Side-chain substitutions in a minibinder against a DinB family protein

The target was a DinB family protein from Bacteroidota.

Target sequence: MYNIESYLKTQYRLTQESRAIVFGYCKDISAEDFVNENNSFGLGGSIRNLLVHVANAYEYWILNNALNNKTSNTPYSSVTTASELESVYQNIDDGVLEFINRYKSTAFEAMNLNTKKVNHDVSPLELFTHVVTHEFHHKGQILSLSRHLGYTPIDSDIISF

Starting binder sequence: DFDFDEDFDFLLEDDEPFPAGENLLEEFKQRYGPYYDGIDLMEKDIFDDFIEEADKYTAASAAQKLYENGFSRSFIRKVIRFLREQR

Predicted structure:
């Protein structure tokens, strides 16, 4: 018998482990390249911008809309190094764990969201899936952008660690 | 804030707040629909709130506000140009 709480926590732990590899990789990127927007190909920014964009999605969907914590998204200019995101993601991690605890018994049921931009029913499972898959989508963009800047990312696929 | 490049210099010369306007969001969508349709739901929510309050911003502070929220320089340039045309 599945336990939905432990399933979601496992999925998030694997996400955190993948993120830790990406952060370790990004710490070896020069400060200039980390914020370099010149080769983004219209993706809306640098490696820093994509990492902050991922954080903003968790802050927006989980912290503000699902939990109603009334927090602001992390401003892009407040982050100049990958290390500065560690405390941001600690707050996100706490929020994701609170979200799982709050919704574990209703994970398949429609939930109330604090935004009017979603005009159909969304379950906690769907919202969790959205933010996790969104992070992995942008992980691919971050690694691709780093290759265009001349770096060689190490393997960060979940099954590899 | 850092360096808005020379592409922004002429757009940011004016230091007066934008005038109040009606239906700015719908007018922006009508004129710049593909750019608006290309941003995600989170960005749309942020932008919709911003443009509703656009008269609280100068060109420079509007550009900074949008940049801090992850909007591309190209998108910001379109927004500032649009708001200047409302004067």
């Amino acid at each position: 018998m599945y336990n939905i709480e432990s399933y979601l926590k496992t999925q998030y732990r694997l996400t955190q482990e993948s993120r830790a590899i990406v952060f370790g990789y990004c710490k070896d990127i020069s400060a200039e390249d980390f914020v370099n927007e010149n080769n983004s190909f219209g993706l809306g920014g640098s490696i820093r911008n994509l990492l902050v964009h991922v954080a903003n999605a968790y802050e927006y969907w989980i912290l503000n809309n699902a939990l109603n914590n009334k927090t602001s998204n992390t401003p892009y200019s407040s982050v100049t190094t990958a290390s500065e995101l560690e405390s941001v993601y600690q707050n996100i991690d706490d929020g994701v764990l609170e979200f799982i605890n709050r919704y574990k018994s209703t994970a398949f049921e429609a939930m109330n969201l604090n935004t009017k931009k979603v005009n159909h029913d969304v379950s906690p499972l769907e919202l969790f899936t959205h933010v996790v898959t969104h992070e992995f989508h942008h992980k691919g963009q971050i690694l691709s952008l780093s290759r265009h800047l001349g770096y060689t990312p190490i393997d960060s696929d979940i099954i590899s660690f | 804030d850092f360096d808005f490049d020379e592409d922004f210099d002429f757009l940011l010369e004016d230091d007066e707040p934008f005038p109040a306007g009606e239906n700015l969001l719908e007018e922006f969508k009508q004129r710049y629909g593909p750019y608006y349709d290309g941003i995600d739901l989170m960005e749309k929510d942020i932008f919709d709130d911003f443009i509703e309050e656009a008269d609280k911003y100068t060109a420079a502070s509007a550009a900074q506000k949008l940049y801090e929220n992850g909007f591309s320089r190209s998108f910001i340039r379109k927004v500032i140009r649009f708001l200047r045309e409302q004067r």

All structures and binding outcomes described here were computed, and none was measured.

The first candidate carried D1Q, and with it in place predicted binding stayed level. The binder's N-terminal aspartate had only grazed target S77, and glutamine found no lasting partner. The charge at this end of the chain appeared to matter little, and the starting design remained the current lead.

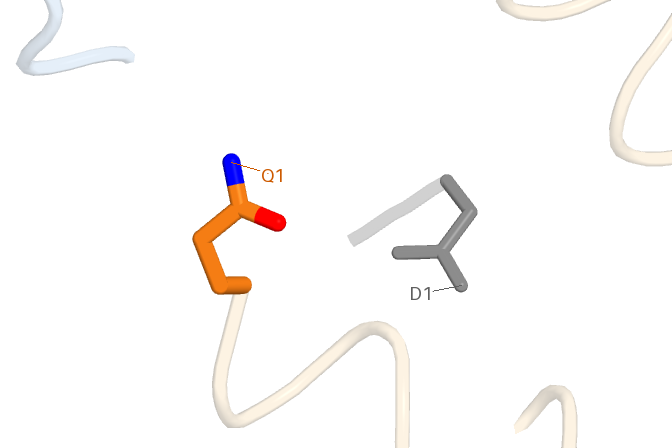
D1Q, with the old binder laid onto the new pose and no target residue near enough to draw; close-ups show the old side chain in gray, the new in orange and target residues in blue. In every panel, a dashed line is a polar contact in that particular model; a bond that most other predictions lack is treated as absent in the text.

For L41I, in the binder's third helix, the predicted affinity went up. Leucine had rested against target W61, whereas isoleucine lay against both Y60 and W61. One helical turn away, binder D45 also gained a salt bridge to target K117. Isoleucine has the same volume as leucine but branches closer to the backbone, a shape that probably fitted the aromatic pair better. This candidate became the current lead.

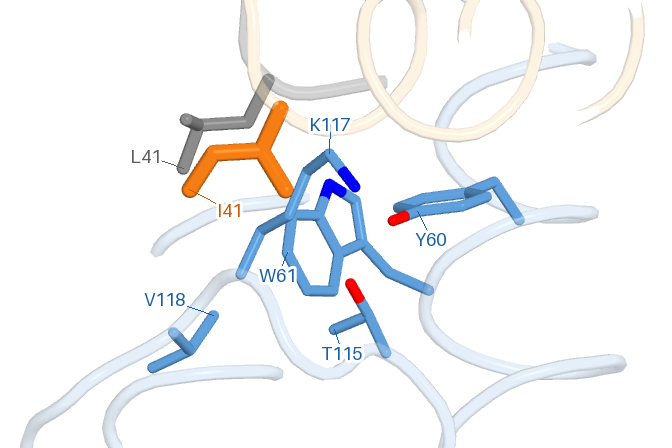
L41I beside target Y60, W61, T115, K117 and V118.

The E68D variant, altered in the fourth helix, was predicted to bind the target better. Aspartate kept the contact with target P75, the backbone-to-backbone hydrogen bond with Y76, and the hydrogen bonds to the backbone and side chain of S77. It gave up glutamate's packing against S77 and its side-chain bond to the Y76 backbone, so the contacts alone did not explain the gain. A shorter side chain may lose less freedom when fixed in place. The current lead now carried L41I+E68D.

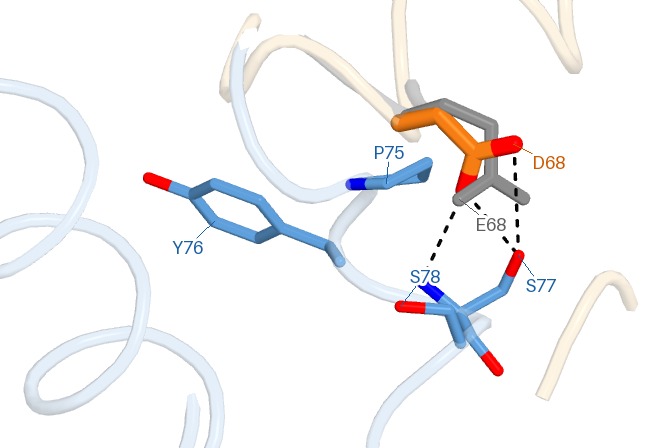
E68D beside target P75, Y76, S77 and S78.

If F50I were made, the model suggested, binding would be severely compromised. Neither residue at this third-helix position kept contact with the target, yet binder I41 moved off target Y60 and onto K117. The phenylalanine may have supported the binder's own core and so positioned the helix, although the small change in contacts did not account for so large a loss. The substitution was dropped.

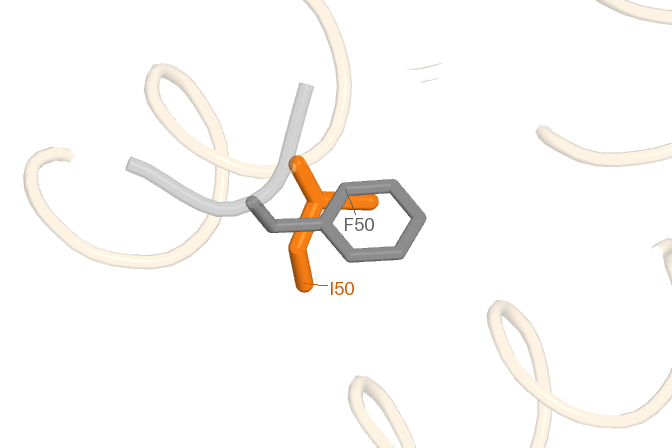
F50I, with no target residue near enough to draw.

On the next prediction, I39L made binding essentially no different. This loop residue, just ahead of the third helix, did not engage the target as either isomer. A change in branching that had mattered at position 41 was tolerated here, and the current lead was kept.

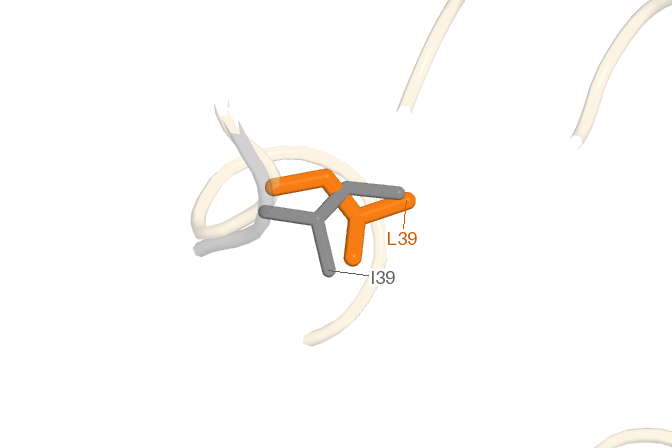
I39L, with no target residue near enough to draw.

With D9Q in place, computed binding held steady. Neither side chain at this first-helix position had a persistent partner on the target, so removing the charge presumably cost nothing at the interface. The substitution was not retained.

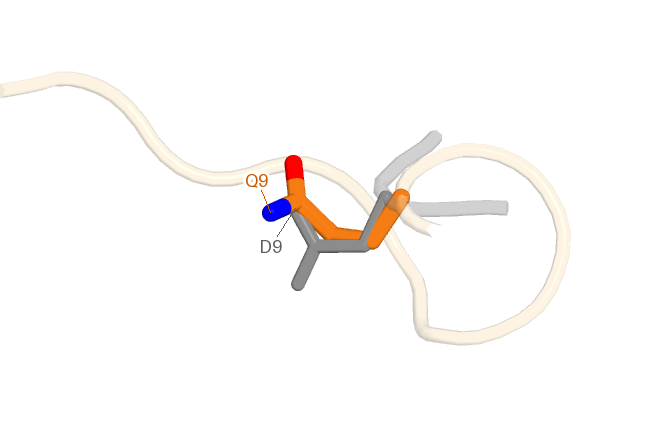
D9Q, with no target residue near enough to draw.

For F2V, the predicted affinity was flat. Neither the aromatic ring nor the smaller valine, in the binder's N-terminal loop, settled against the target. Unlike F50, this phenylalanine seemed dispensable, but the current lead stayed as it was.

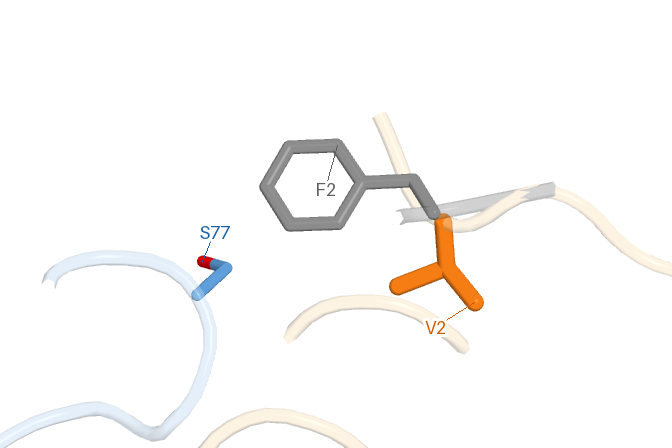
F2V near target S77.

The D1E variant was predicted to bind about as well as the current lead. Residue 1 had no stable hold on the target in that design, and lengthening the acidic side chain did not give it one. The candidate was set aside.

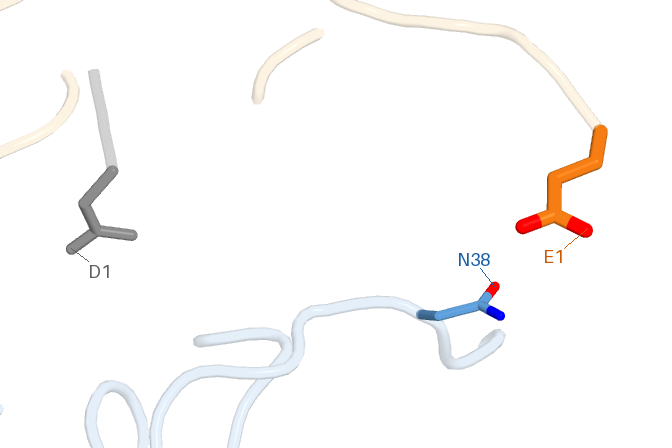
D1E near target N38, with the old binder laid onto the new pose.

If R73Q were made, modelled binding would be largely untouched. Arginine in the binder's fifth helix had formed a salt bridge with target E37, which neutral glutamine only brushed. The bridge therefore appeared to contribute little, as is common for ion pairs that compete with water. The current lead kept its arginine.

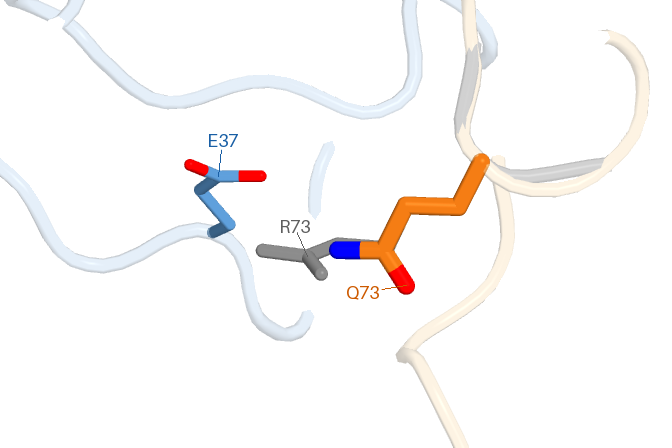
R73Q beside target E37.

According to its prediction, I41M made binding weaker. Methionine still met target W61 but exchanged Y60 for K117, and the salt bridge between binder D45 and K117 disappeared. Like the original leucine, it lacked both the Y60 contact and that bridge, which suggested that shape mattered here beyond hydrophobicity alone. Isoleucine was retained.

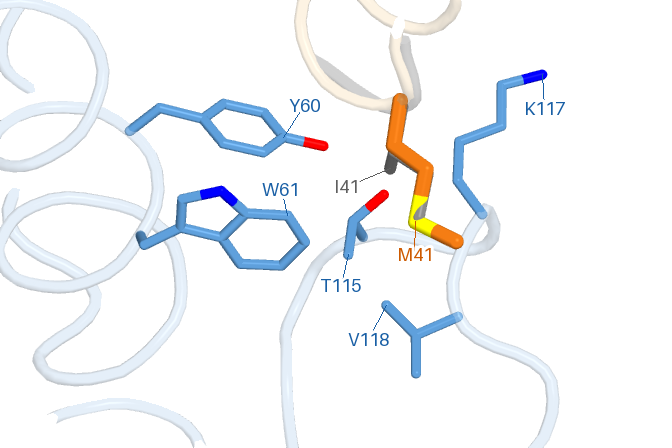
I41M beside target Y60, W61, T115, K117 and V118.

With D40E in place, predicted binding remained level. Aspartate in the loop before the third helix had scarcely reached target H53, while the longer glutamate hydrogen-bonded to H53 and H134. Binder Y67 also came to rest against target Y76. These additions brought no clear benefit, perhaps because stripping water from a carboxylate offset the new bonds, and the substitution was not carried forward.

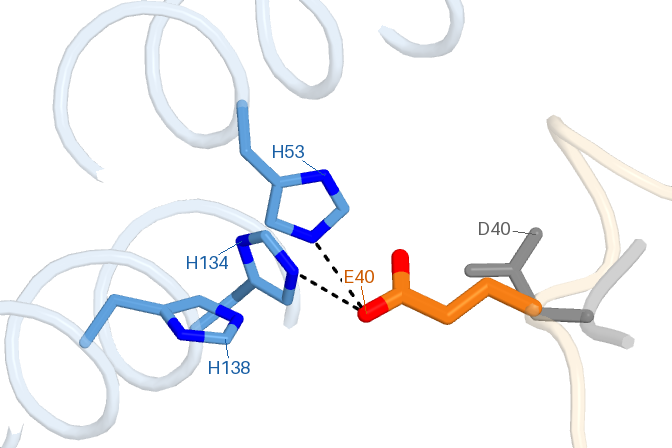
D40E beside target H53, H134 and H138.

For D45S, the computed affinity went down. Aspartate in the third helix had hydrogen-bonded to target Y60 and T115, lain against Y60 and K117, and formed the salt bridge with K117. Serine preserved only the interactions with Y60. Binder K44 also lost its contact with K117, and I41 shifted from Y60 to K117. A short, neutral hydroxyl apparently could not replace a carboxylate that drew these target residues together, and D45 stayed.

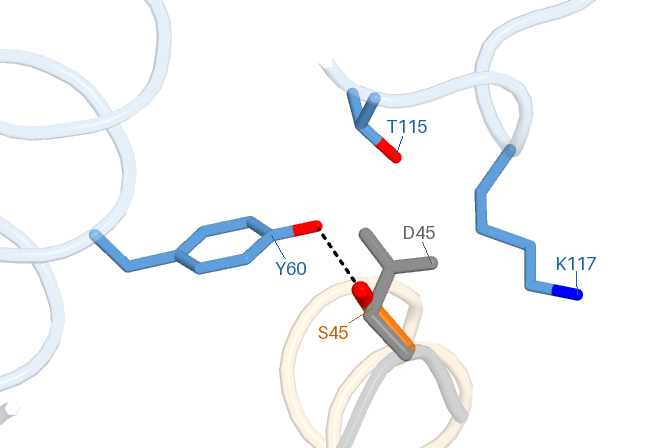
D45S beside target Y60, T115 and K117.

The D1W variant was predicted to bind the target about the same. Even a large indole ring found no lasting contact from the N-terminus. Acidic, neutral polar and aromatic residues had now behaved alike here, and the current lead was unchanged.

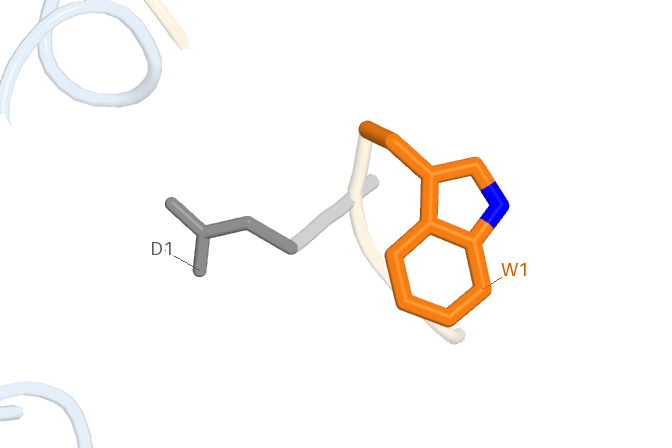
D1W, with the old binder laid onto the new pose and no target residue near enough to draw.

If M42V were made, binding would probably be impaired, according to the model. Methionine in the third helix had stretched across target N56 and Y60, while valine touched Y60 and W61 and no longer reached N56. Binder I41 picked up a contact with K117, and D45 lost its salt bridge to that lysine. The shorter side chain may have let the helix settle differently; valine also favors helices less than methionine does. The substitution was rejected.

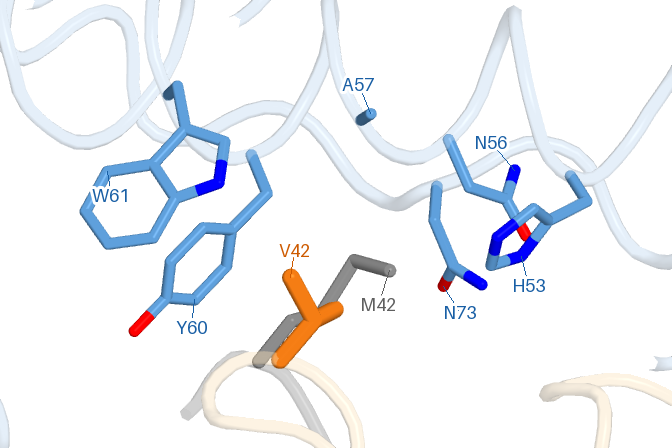
M42V beside target H53, N56, A57, Y60, W61 and N73.

By the next prediction, F2L made no real difference to binding. Leucine, like phenylalanine and valine before it, formed no durable contact with the target, so the size of this hydrophobic residue seemed unimportant. The current lead was kept.

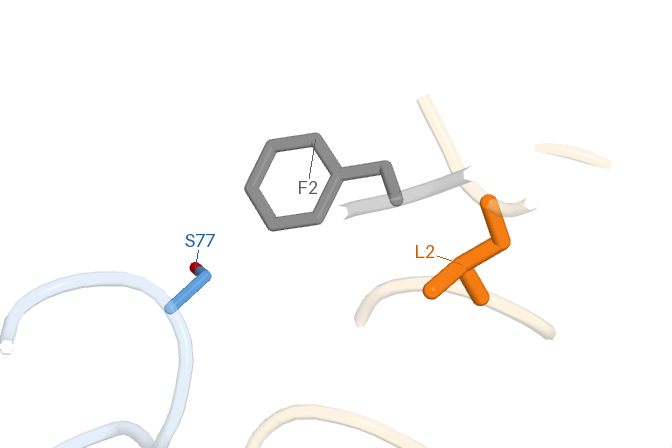
F2L near target S77.

With Q64R in place, predicted binding was again level. Glutamine in the fourth helix had made only a glancing contact with target S77, and arginine had no consistent partner. The added positive charge was tolerated but not adopted.

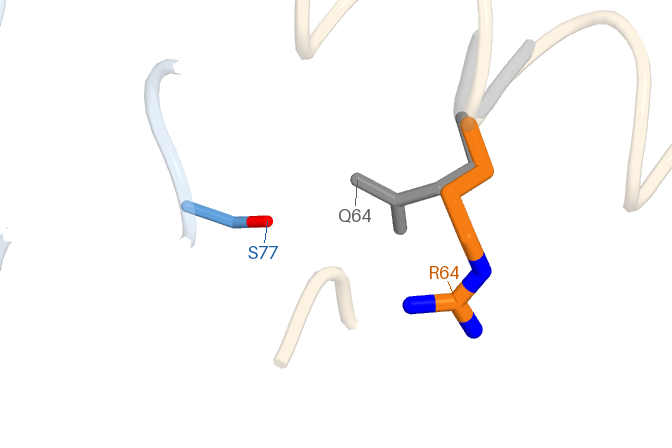
Q64R near target S77.

The best design overall was L41I+E68D. It had a confidently modelled interface and was predicted to bind far better than the starting design.

Final binder sequence: DFDFDEDFDFLLEDDEPFPAGENLLEEFKQRYGPYYDGIDIMEKDIFDDFIEEADKYTAASAAQKLYDNGFSRSFIRKVIRFLREQR

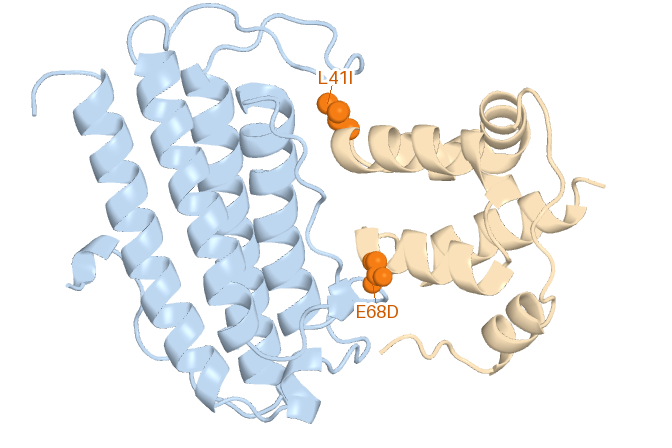
The whole final complex, with the target in pale blue, the binder in pale orange and the side chains that differ from the start as orange spheres.

The predictions favored a binder whose third helix fitted closely against target Y60, W61 and K117. This called for a β-branched hydrophobe, isoleucine, at binder position 41 to cover both aromatic rings, and a long, flexible methionine at 42 to span N56 and Y60. Position 45 needed a carboxylate to link Y60, T115 and K117, with binder K44 and D48 also engaging that lysine. At a second patch, the short acid D68 was preferred to glutamate against target P75, Y76 and S77. Binder Y67 hydrogen-bonded to target E37 and R48 but was never varied, while the R73 salt bridge appeared optional.

The substitutions to avoid were methionine or leucine at 41, valine at 42, serine at 45 and, above all, isoleucine in place of F50, even though that residue lay outside the interface. Changes tried at binder positions 1, 2, 9, 39 and 64, and extra hydrogen bonds from position 40, offered no clear predicted gain.